The target is a carrier domain-containing protein from Bacteroidota: MDTLNRLRELLMPVLGITSIDEIKPDSALVKDLGAESIDFVEILYLIETEMGVKIKIQEIAMTEYSSDGSNLQNGKITGEIAEKLNRDFNTSRFCEGMTVKELFESFTVMDFATIIDKKRNSH

The starting design is a 94-residue helical minibinder: SLILAYFLAYFAGFGGEEVVEEFAQSPEAERIAERIADNLFEAFRGFGRLSPEERQILRDRREELLEKYGDDPDSFEAYADEFIAAIVRVAAQQ

Backbone model:
Amino acid sequence: MDTLNRLRELLMPVLGITSIDEIKPDSALVKDLGAESIDFVEILYLIETEMGVKIKIQEIAMTEYSSDGSNLQNGKITGEIAEKLNRDFNTSRFCEGMTVKELFESFTVMDFATIIDKKRNSH
Amino acid sequence: SLILAYFLAYFAGFGGEEVVEEFAQSPEAERIAERIADNLFEAFRGFGRLSPEERQILRDRREELLEKYGDDPDSFEAYADEFIAAIVRVAAQQ
């Protein structure tokens, strides 16, 4: 079973969702599925125990994209960061001027699966 | 990092958007966020799945802490430390 479908199944009990069709690849964990902070911590624990991949909260906060602070202007991502995010997550959703809040509220199930796969492949 | 500070304050439910933004721009935000993130992850290490009762205990505690600390950005570290302590207490009951 691929990472995306395993993640969709894992999310059901954490978020109290009873039909896997409610969890689409493009579903936003916060905006669409109602994930709260404690849900993310539980998800990371379950990913470690059921999928064997250790992901820290710092890694889902995408620290590599803003580590020097020059990549954010007034709490908004730059065009260079939006391009890197779009490339790394194989999407066009990220735009210059998005706030950090908008970025995390739109973070999708597929985006999370991408992080898991990158971590798994970086042995 | 600044993104980590926004993430933790936002998802902890701390204050409104303006309070979260003010905390995240403070000179100490990155150090505080890194410490809180490490402690939060460690509090859940070895934890089983949260029961509905355990989730409600933690939600109730979060509401108490929001009332106690309000929307003061300088209180985020104390708020987060006390919430992590609640997680540790719930985990010890399993």
């Amino acid at each position: 079973m691929d990472t995306l479908n395993r993640l969709r199944e894992l999310l059901m009990p954490v978020l109290g969702i009873t039909s896997i069709d409610e969890i689409k690849p493009d579903s936003a964990l916060v905006k669409d599925l109602g994930a709260e902070s404690i849900d993310f911590v539980e998800i990371l624990y379950l990913i470690e125990t059921e999928m064997g991949v250790k992901i820290k909260i710092q890694e889902i906060a995408m620290t590599e994209y803003s580590s020097d602070g020059s990549n954010l202007q007034n709490g908004k991502i730059t065009g260079e960061i939006a391009e890197k995010l779009n490339r790394d997550f194989n999407t066009s959703r990220f735009c210059e001027g998005m706030t950090v809040k908008e970025l995390f509220e739109s973070f999708t199930v597929m985006d999370f699966a991408t992080i898991i796969d990158k971590k798994r492949n970086s042995h | 990092s600044l993104i980590l500070a926004y993430f933790l304050a936002y998802f902890a439910g701390f204050g409104g958007e303006e309070v979260v933004e003010e905390f995240a721009q403070s000179p100490e935000a990155e150090r505080i966020a890194e410490r809180i993130a490490d402690n939060l992850f460690e509090a859940f290490r070895g934890f089983g799945r949260l029961s509905p009762e355990e989730r409600q205990i933690l939600r109730d505690r979060r509401e108490e802490l929001l009332e106690k600390y309000g929307d003061d950005p300088d209180s985020f570290e104390a708020y987060a430390d006390e919430f992590i302590a609640a997680i540790v207490r719930v985990a010890a009951q399993q």

The site is largely helical. Binder helix 1 lies against a hydrophobic patch that includes target I57, I60, V100 and F104, while helix 3 meets target V41 and Q58, and helix 4 faces the target's acidic E36, D39 and E42.

All structures and binding outcomes here are computed predictions, not measurements. Each mutant is built from and compared with the parent, the best design so far.

## Mutant 1: S1G/F44D

With S1G/F44D, the binder is predicted to be an essentially unchanged partner for the target. Glycine gives up the N-terminal contact with target T63. In helix 3, F44 rested on target I38 and V41, whereas aspartate only grazes the surface. New packing by binder Y6, F41 and F47 may compensate. The starting design remains the parent.

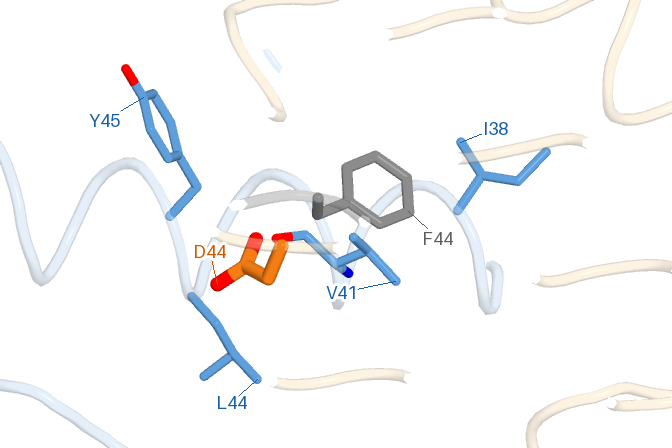
F44D, with the old side chain in gray, the new one in orange, and target I38, V41, L44 and Y45 in blue. These views use one predicted model apiece and draw its polar contacts as dashes; some don't hold up in repeat predictions, and the text doesn't count them.

## Mutant 2: F7I/F47W

The F7I/F47W variant is expected to bind less tightly than the parent. Binder F7 had nestled against target I57, I60 and F104, and binder F47 had made a backbone hydrogen bond to target Y45. The mutant cannot be placed reliably on the target, so its contacts are unknown and neither edit can be singled out. Both are dropped.

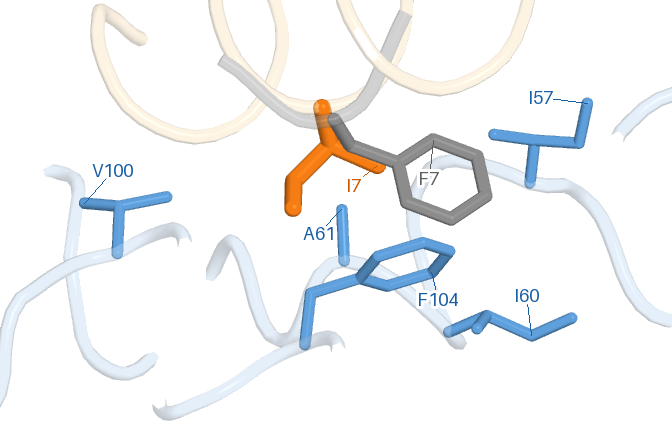
F7I beside target I57, I60, A61, V100 and F104.

## Mutant 3: Y6A

When Y6A is introduced, predicted binding is left about the same. In helix 1, tyrosine touched target G75 and V100, and alanine keeps only V100. The ring seems to contribute little in this parent, which is retained.

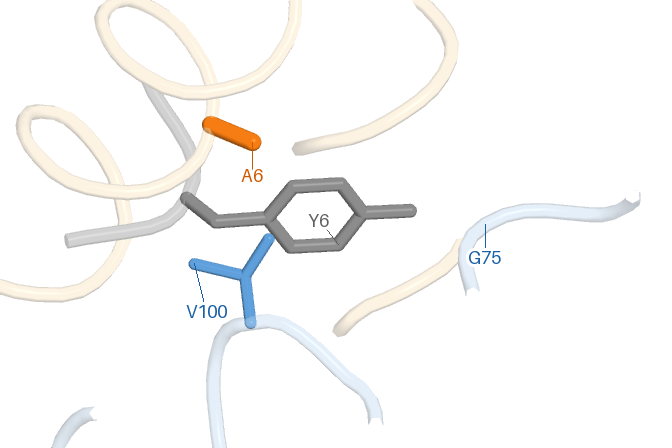
Y6A beside target G75 and V100.

## Mutant 4: L2N/R55K

For L2N/R55K, modelled affinity rises sharply. In the N-terminal loop, L2 had no stable partner, but asparagine hydrogen-bonds with target N71 and the L72 backbone. Neighboring S1 moves from target T63 to bond with S66 and G69. In helix 4, lysine preserves arginine's salt bridges to target D39 and E42 and adds a hydrogen bond to the target V14 backbone.

Both edits supply polar groups where the target has backbone available, so either could drive the gain. This mutant becomes the parent.

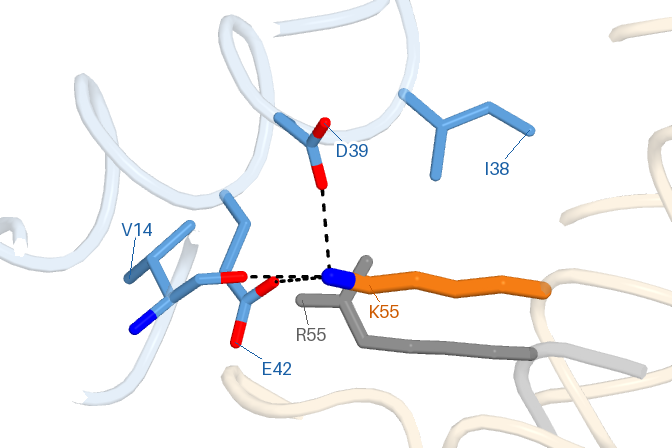
R55K among target V14, I38, D39 and E42.

## Mutant 5: Y6T

The predicted outcome of Y6T is a loss of affinity. In the new parent, Y6 lies along target L72, N74 and G75 and hydrogen-bonds to their backbone. Threonine reaches only target V100, and binder S1 loses its bonds too. Shortening Y6 was tolerated earlier, probably because it had not yet engaged this loop so fully. The parent keeps its tyrosine.

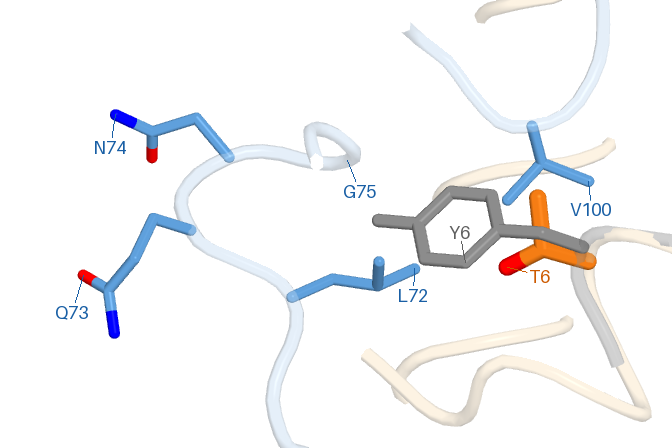
Y6T near target L72, Q73, N74, G75 and V100.

## Mutant 6: S1G/Y6E

With S1G/Y6E, the target is predicted to find the binder a far looser partner. Glycine loses serine's bonds to target S66 and G69, while glutamate retains only target V100 from the tyrosine's contacts. Binder N2 also releases target L72, suggesting that these residues grip the loop as a unit. Neither edit is kept.

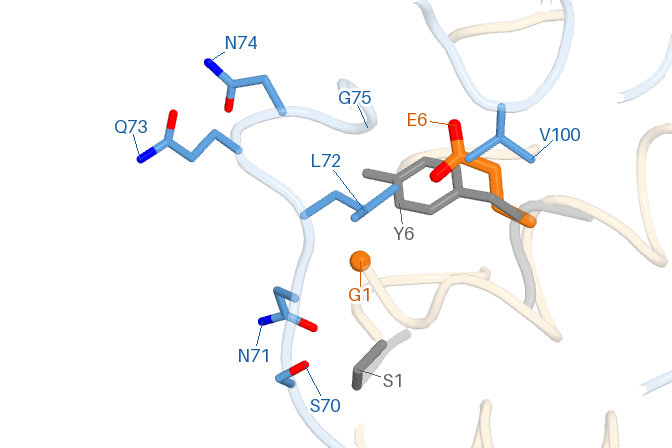
Y6E and S1G with the target loop from S70 to G75, and V100.

## Mutant 7: F41N

The F41N variant is expected to bind more tightly than the parent. In helix 3, phenylalanine leaned on target L44. Asparagine instead sits against target K56 and I57 and hydrogen-bonds to the I57 backbone and Q58. A small amide, able to both donate and accept hydrogen bonds, appears to suit this polar edge better than a ring. F41N is carried forward.

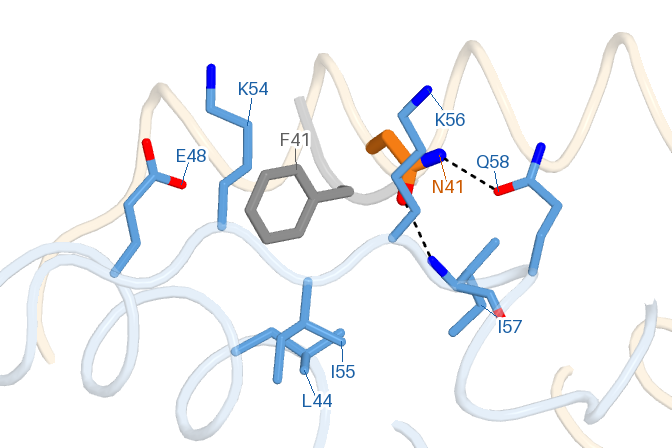
F41N with target L44, E48 and K54 through Q58.

## Mutant 8: F44A/F47A

When F44A/F47A is introduced, predicted binding improves. Binder position 44 goes from contacting target V41, L44 and I57 to V41 alone. Position 47 loses its backbone bond to target Y45 and now only brushes V41 and Y45, while binder I87 gains contact with target V41.

Removing bulk from helix 3 may let the binder settle better, though the contacts do not establish this or separate the edits. Both alanines enter the parent.

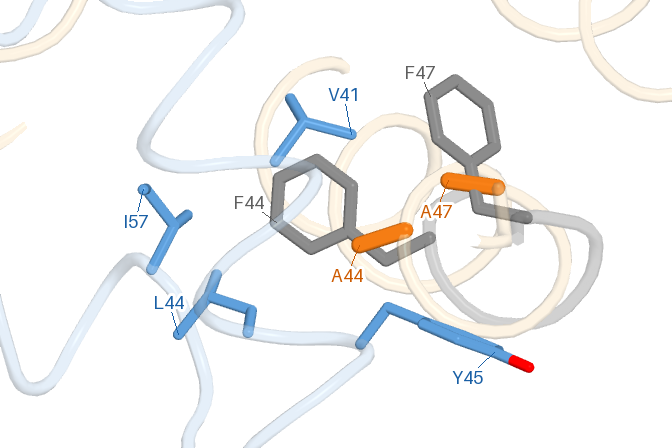
F44A and F47A facing target V41, L44, Y45 and I57.

## Mutant 9: R49K

For R49K, modelled affinity stays level. Lysine in this binder loop keeps arginine's contact with target L46 but loses the salt bridge to target E50, which suggests that the bridge is worth little. The parent is unchanged.

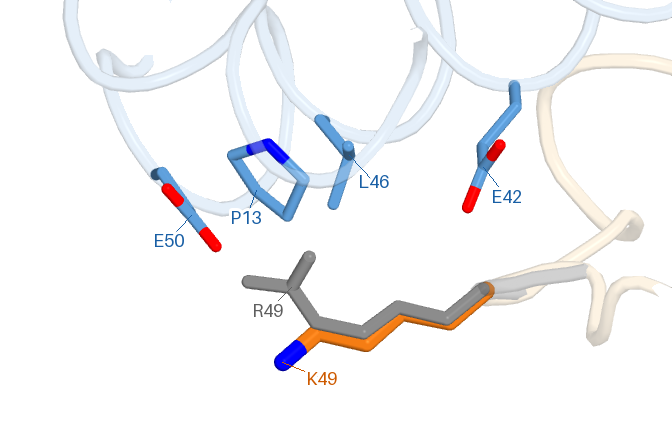
R49K near target P13, E42, L46 and E50.

## Mutant 10: Q25R/N39Q

The prediction for Q25R/N39Q is no real change in affinity. In helix 2, arginine forfeits the hydrogen bond from Q25 to the target L72 backbone, apparently a dispensable one. Binder position 39 has no lasting target contact with either side chain. Neither edit is adopted.

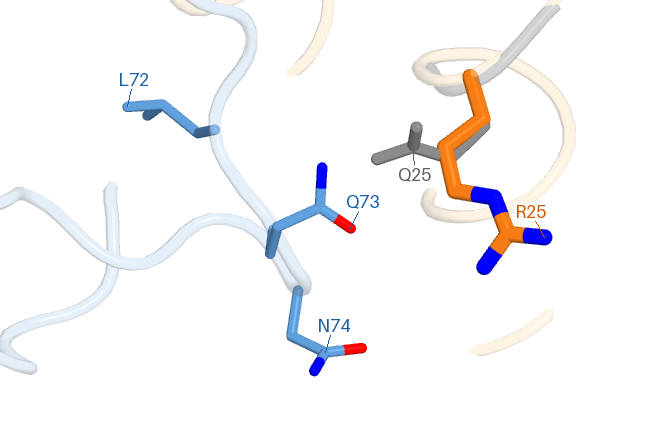
Q25R near target L72, Q73 and N74.

## Mutant 11: N41D

With N41D, the binder is predicted to become a looser partner. Aspartate keeps the packing against target K56 and I57 and the bond to the I57 backbone, but loses target Q58, as do binder E34, A37 and D38. Since the shape hardly changes, a likely cause is the extra negative charge beside two binder acids. N41 stays.

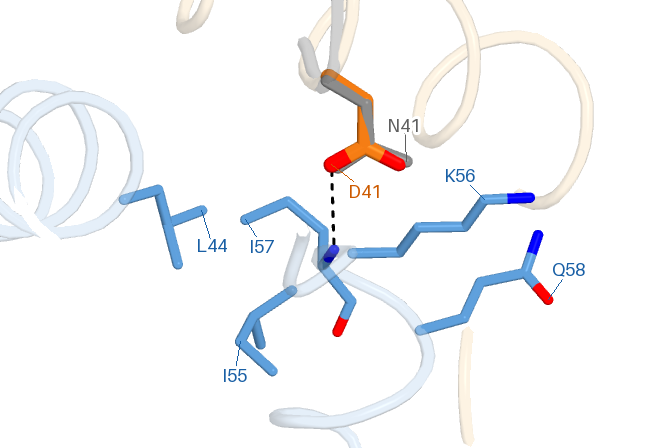
N41D beside target L44 and I55 through Q58.

## Mutant 12: R45D

The R45D variant is expected to bind about as well as the parent. From helix 3, arginine pairs with target E48 but lies near the positive target K54. Aspartate pairs with K54 but lies near E48. Each has an attraction and a repulsion, which plausibly explains the tie. R45 is retained.

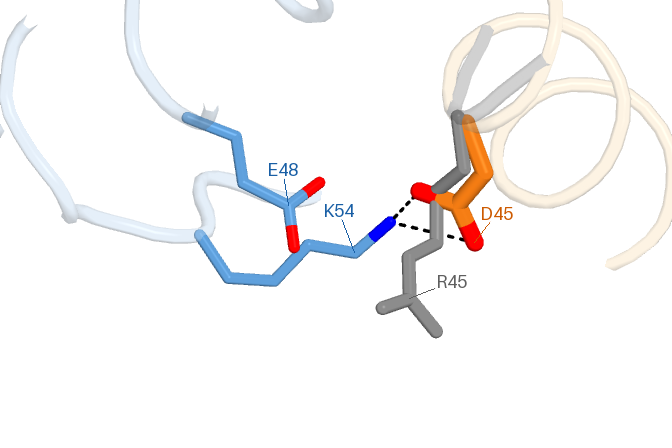
R45D with target E48 and K54.

## Mutant 13: A37Q/R62N

When A37Q/R62N is introduced, predicted binding is greatly weakened. Glutamine touches target Q58 as alanine did, but binder E34 and D38 lose their hydrogen bonds to it. In helix 4, the short, neutral asparagine loses arginine's salt bridge to target E36 and its bond to target S37. Either disruption could be responsible, and both edits are discarded.

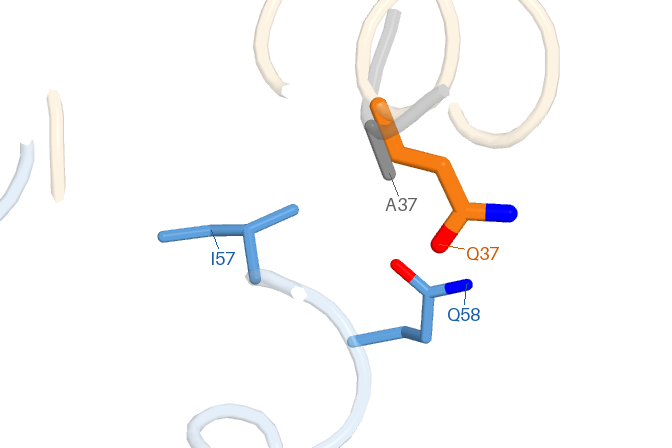
A37Q beside target I57 and Q58.

## Mutant 14: N41K/K55W

For N41K/K55W, modelled affinity falls steeply. Lysine at binder position 41 trades bonds with target I57 and Q58 for target E48 and the I55 backbone. Tryptophan lies against target I38 and E42, but lacks the salt bridges to D39 and E42 and the bond to V14. The new contacts seem a poor exchange, though the cost cannot be divided between the edits. The parent stands.

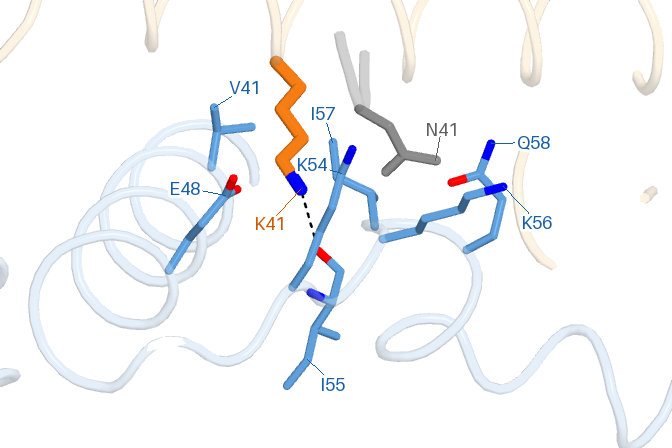
N41K with target V41, E48 and K54 through Q58.

## Mutant 15: K55T/R62H

The predicted outcome of K55T/R62H is a large loss of affinity. Threonine only skims target I38, and histidine finds no consistent partner. The salt bridges these positions made to target E36, D39 and E42 disappear, along with their hydrogen bonds. This acidic patch appears to need long, positively charged side chains, so the parent keeps them.

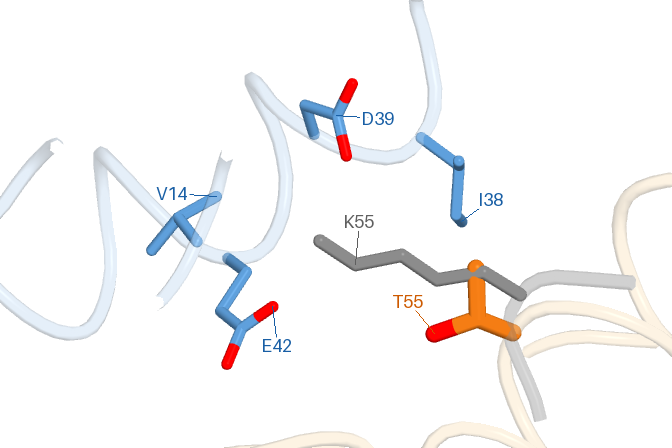
K55T among target V14, I38, D39 and E42.

## Mutant 16: A37I

With A37I, the target is predicted to find the binder a much looser partner. Isoleucine adds target I57 to alanine's contact with Q58, yet binder S1 and N2 lose hydrogen bonds to target S66, G69 and N71. Extra bulk in helix 3 may shift the whole binder, which would also fit the disruption seen in the mutant carrying A37Q. Alanine stays.

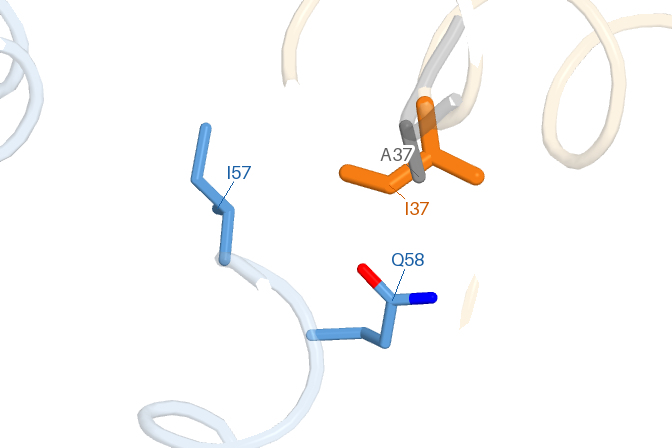
A37I beside target I57 and Q58.

## Mutant 17: A47V

The A47V variant is expected to bind about as tightly as the parent. Valine rests against target V41 and Y45, which alanine scarcely reached, while binder R59 loses packing against target E36. Fuller contact here brings no evident benefit, and the edit is not kept.

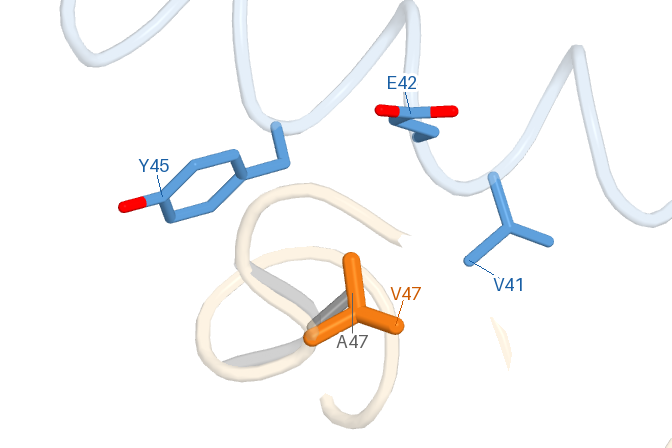
A47V facing target V41, E42 and Y45.

## Mutant 18: I3F/R89E

When I3F/R89E is introduced, predicted binding is essentially unchanged. In helix 1, phenylalanine keeps isoleucine's contacts with target T63, S66, L72 and V100 and extends to M62, I77, I81 and L103. Binder position 89, in helix 5, engages the target in neither form. The contacts do not explain why the broader packing earns nothing. The parent is retained.

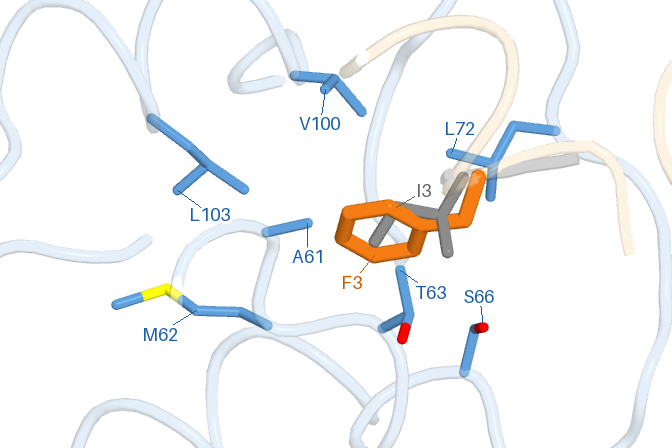
I3F among target A61, M62, T63, S66, L72, V100 and L103.

## Mutant 19: S1F/A44V

For S1F/A44V, modelled affinity drops sharply. Phenylalanine abandons serine's bonds to target S66 and G69 to lie against L72, G75 and V100, and binder N2 loses its hold on target N71 and L72. Valine extends alanine's contact from target V41 to L44 and Y45. The broken N-terminal network is a plausible cause, but crowding at binder position 44 may contribute. Neither edit is kept.

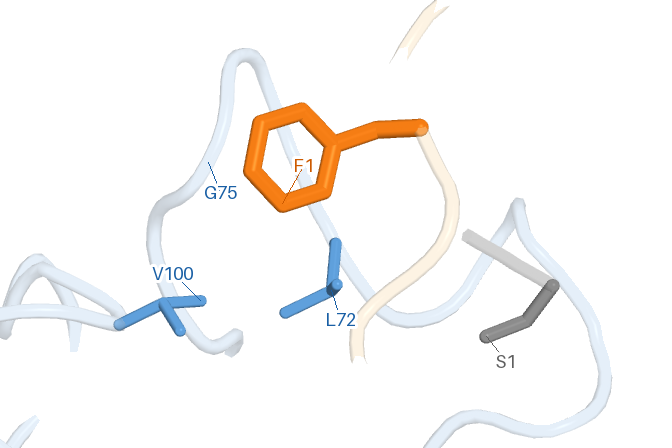
S1F near target L72, G75 and V100, with the old binder laid onto the new pose.

## The final design

The best design is mutant 8, which carries L2N/F41N/F44A/F47A/R55K and is predicted to bind far more tightly than the start.

Its sequence is: SNILAYFLAYFAGFGGEEVVEEFAQSPEAERIAERIADNLNEAARGAGRLSPEEKQILRDRREELLEKYGDDPDSFEAYADEFIAAIVRVAAQQ

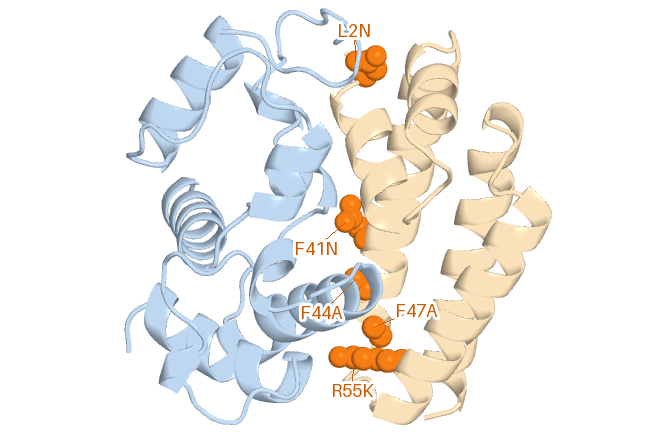
The final complex, with the target in pale blue, the binder in pale orange, and side chains that differ from the start as orange spheres.

## What this target wants

The predictions favor a binder that hydrogen-bonds to the target loop from S66 to G75, using small polar residues at S1 and N2 and the long reach of Y6. Beside them, binder I3, F7 and F11 cover the hydrophobic patch, although their individual contributions are not isolated.

In binder helix 3, the favored arrangement is a small A37 and a neutral amide at N41, with E34 and D38 also bonding to target Q58. Alanines at binder positions 44 and 47 fare better than a pair of phenylalanines, and 47 also accepts valine. In helix 4, long cationic side chains at K55 and R62 match target E36, D39 and E42. Binder positions 25, 39, 45, 49 and 89 tolerate the substitutions tried.

The predictions argue against bulk at binder position 37, negative charge at 41, shortening Y6 once it engages the loop, and combinations that strip away the N-terminal hydrogen bonds or helix 4's positive charges. On this surface, they reward well-placed polar contacts more than added hydrophobic bulk.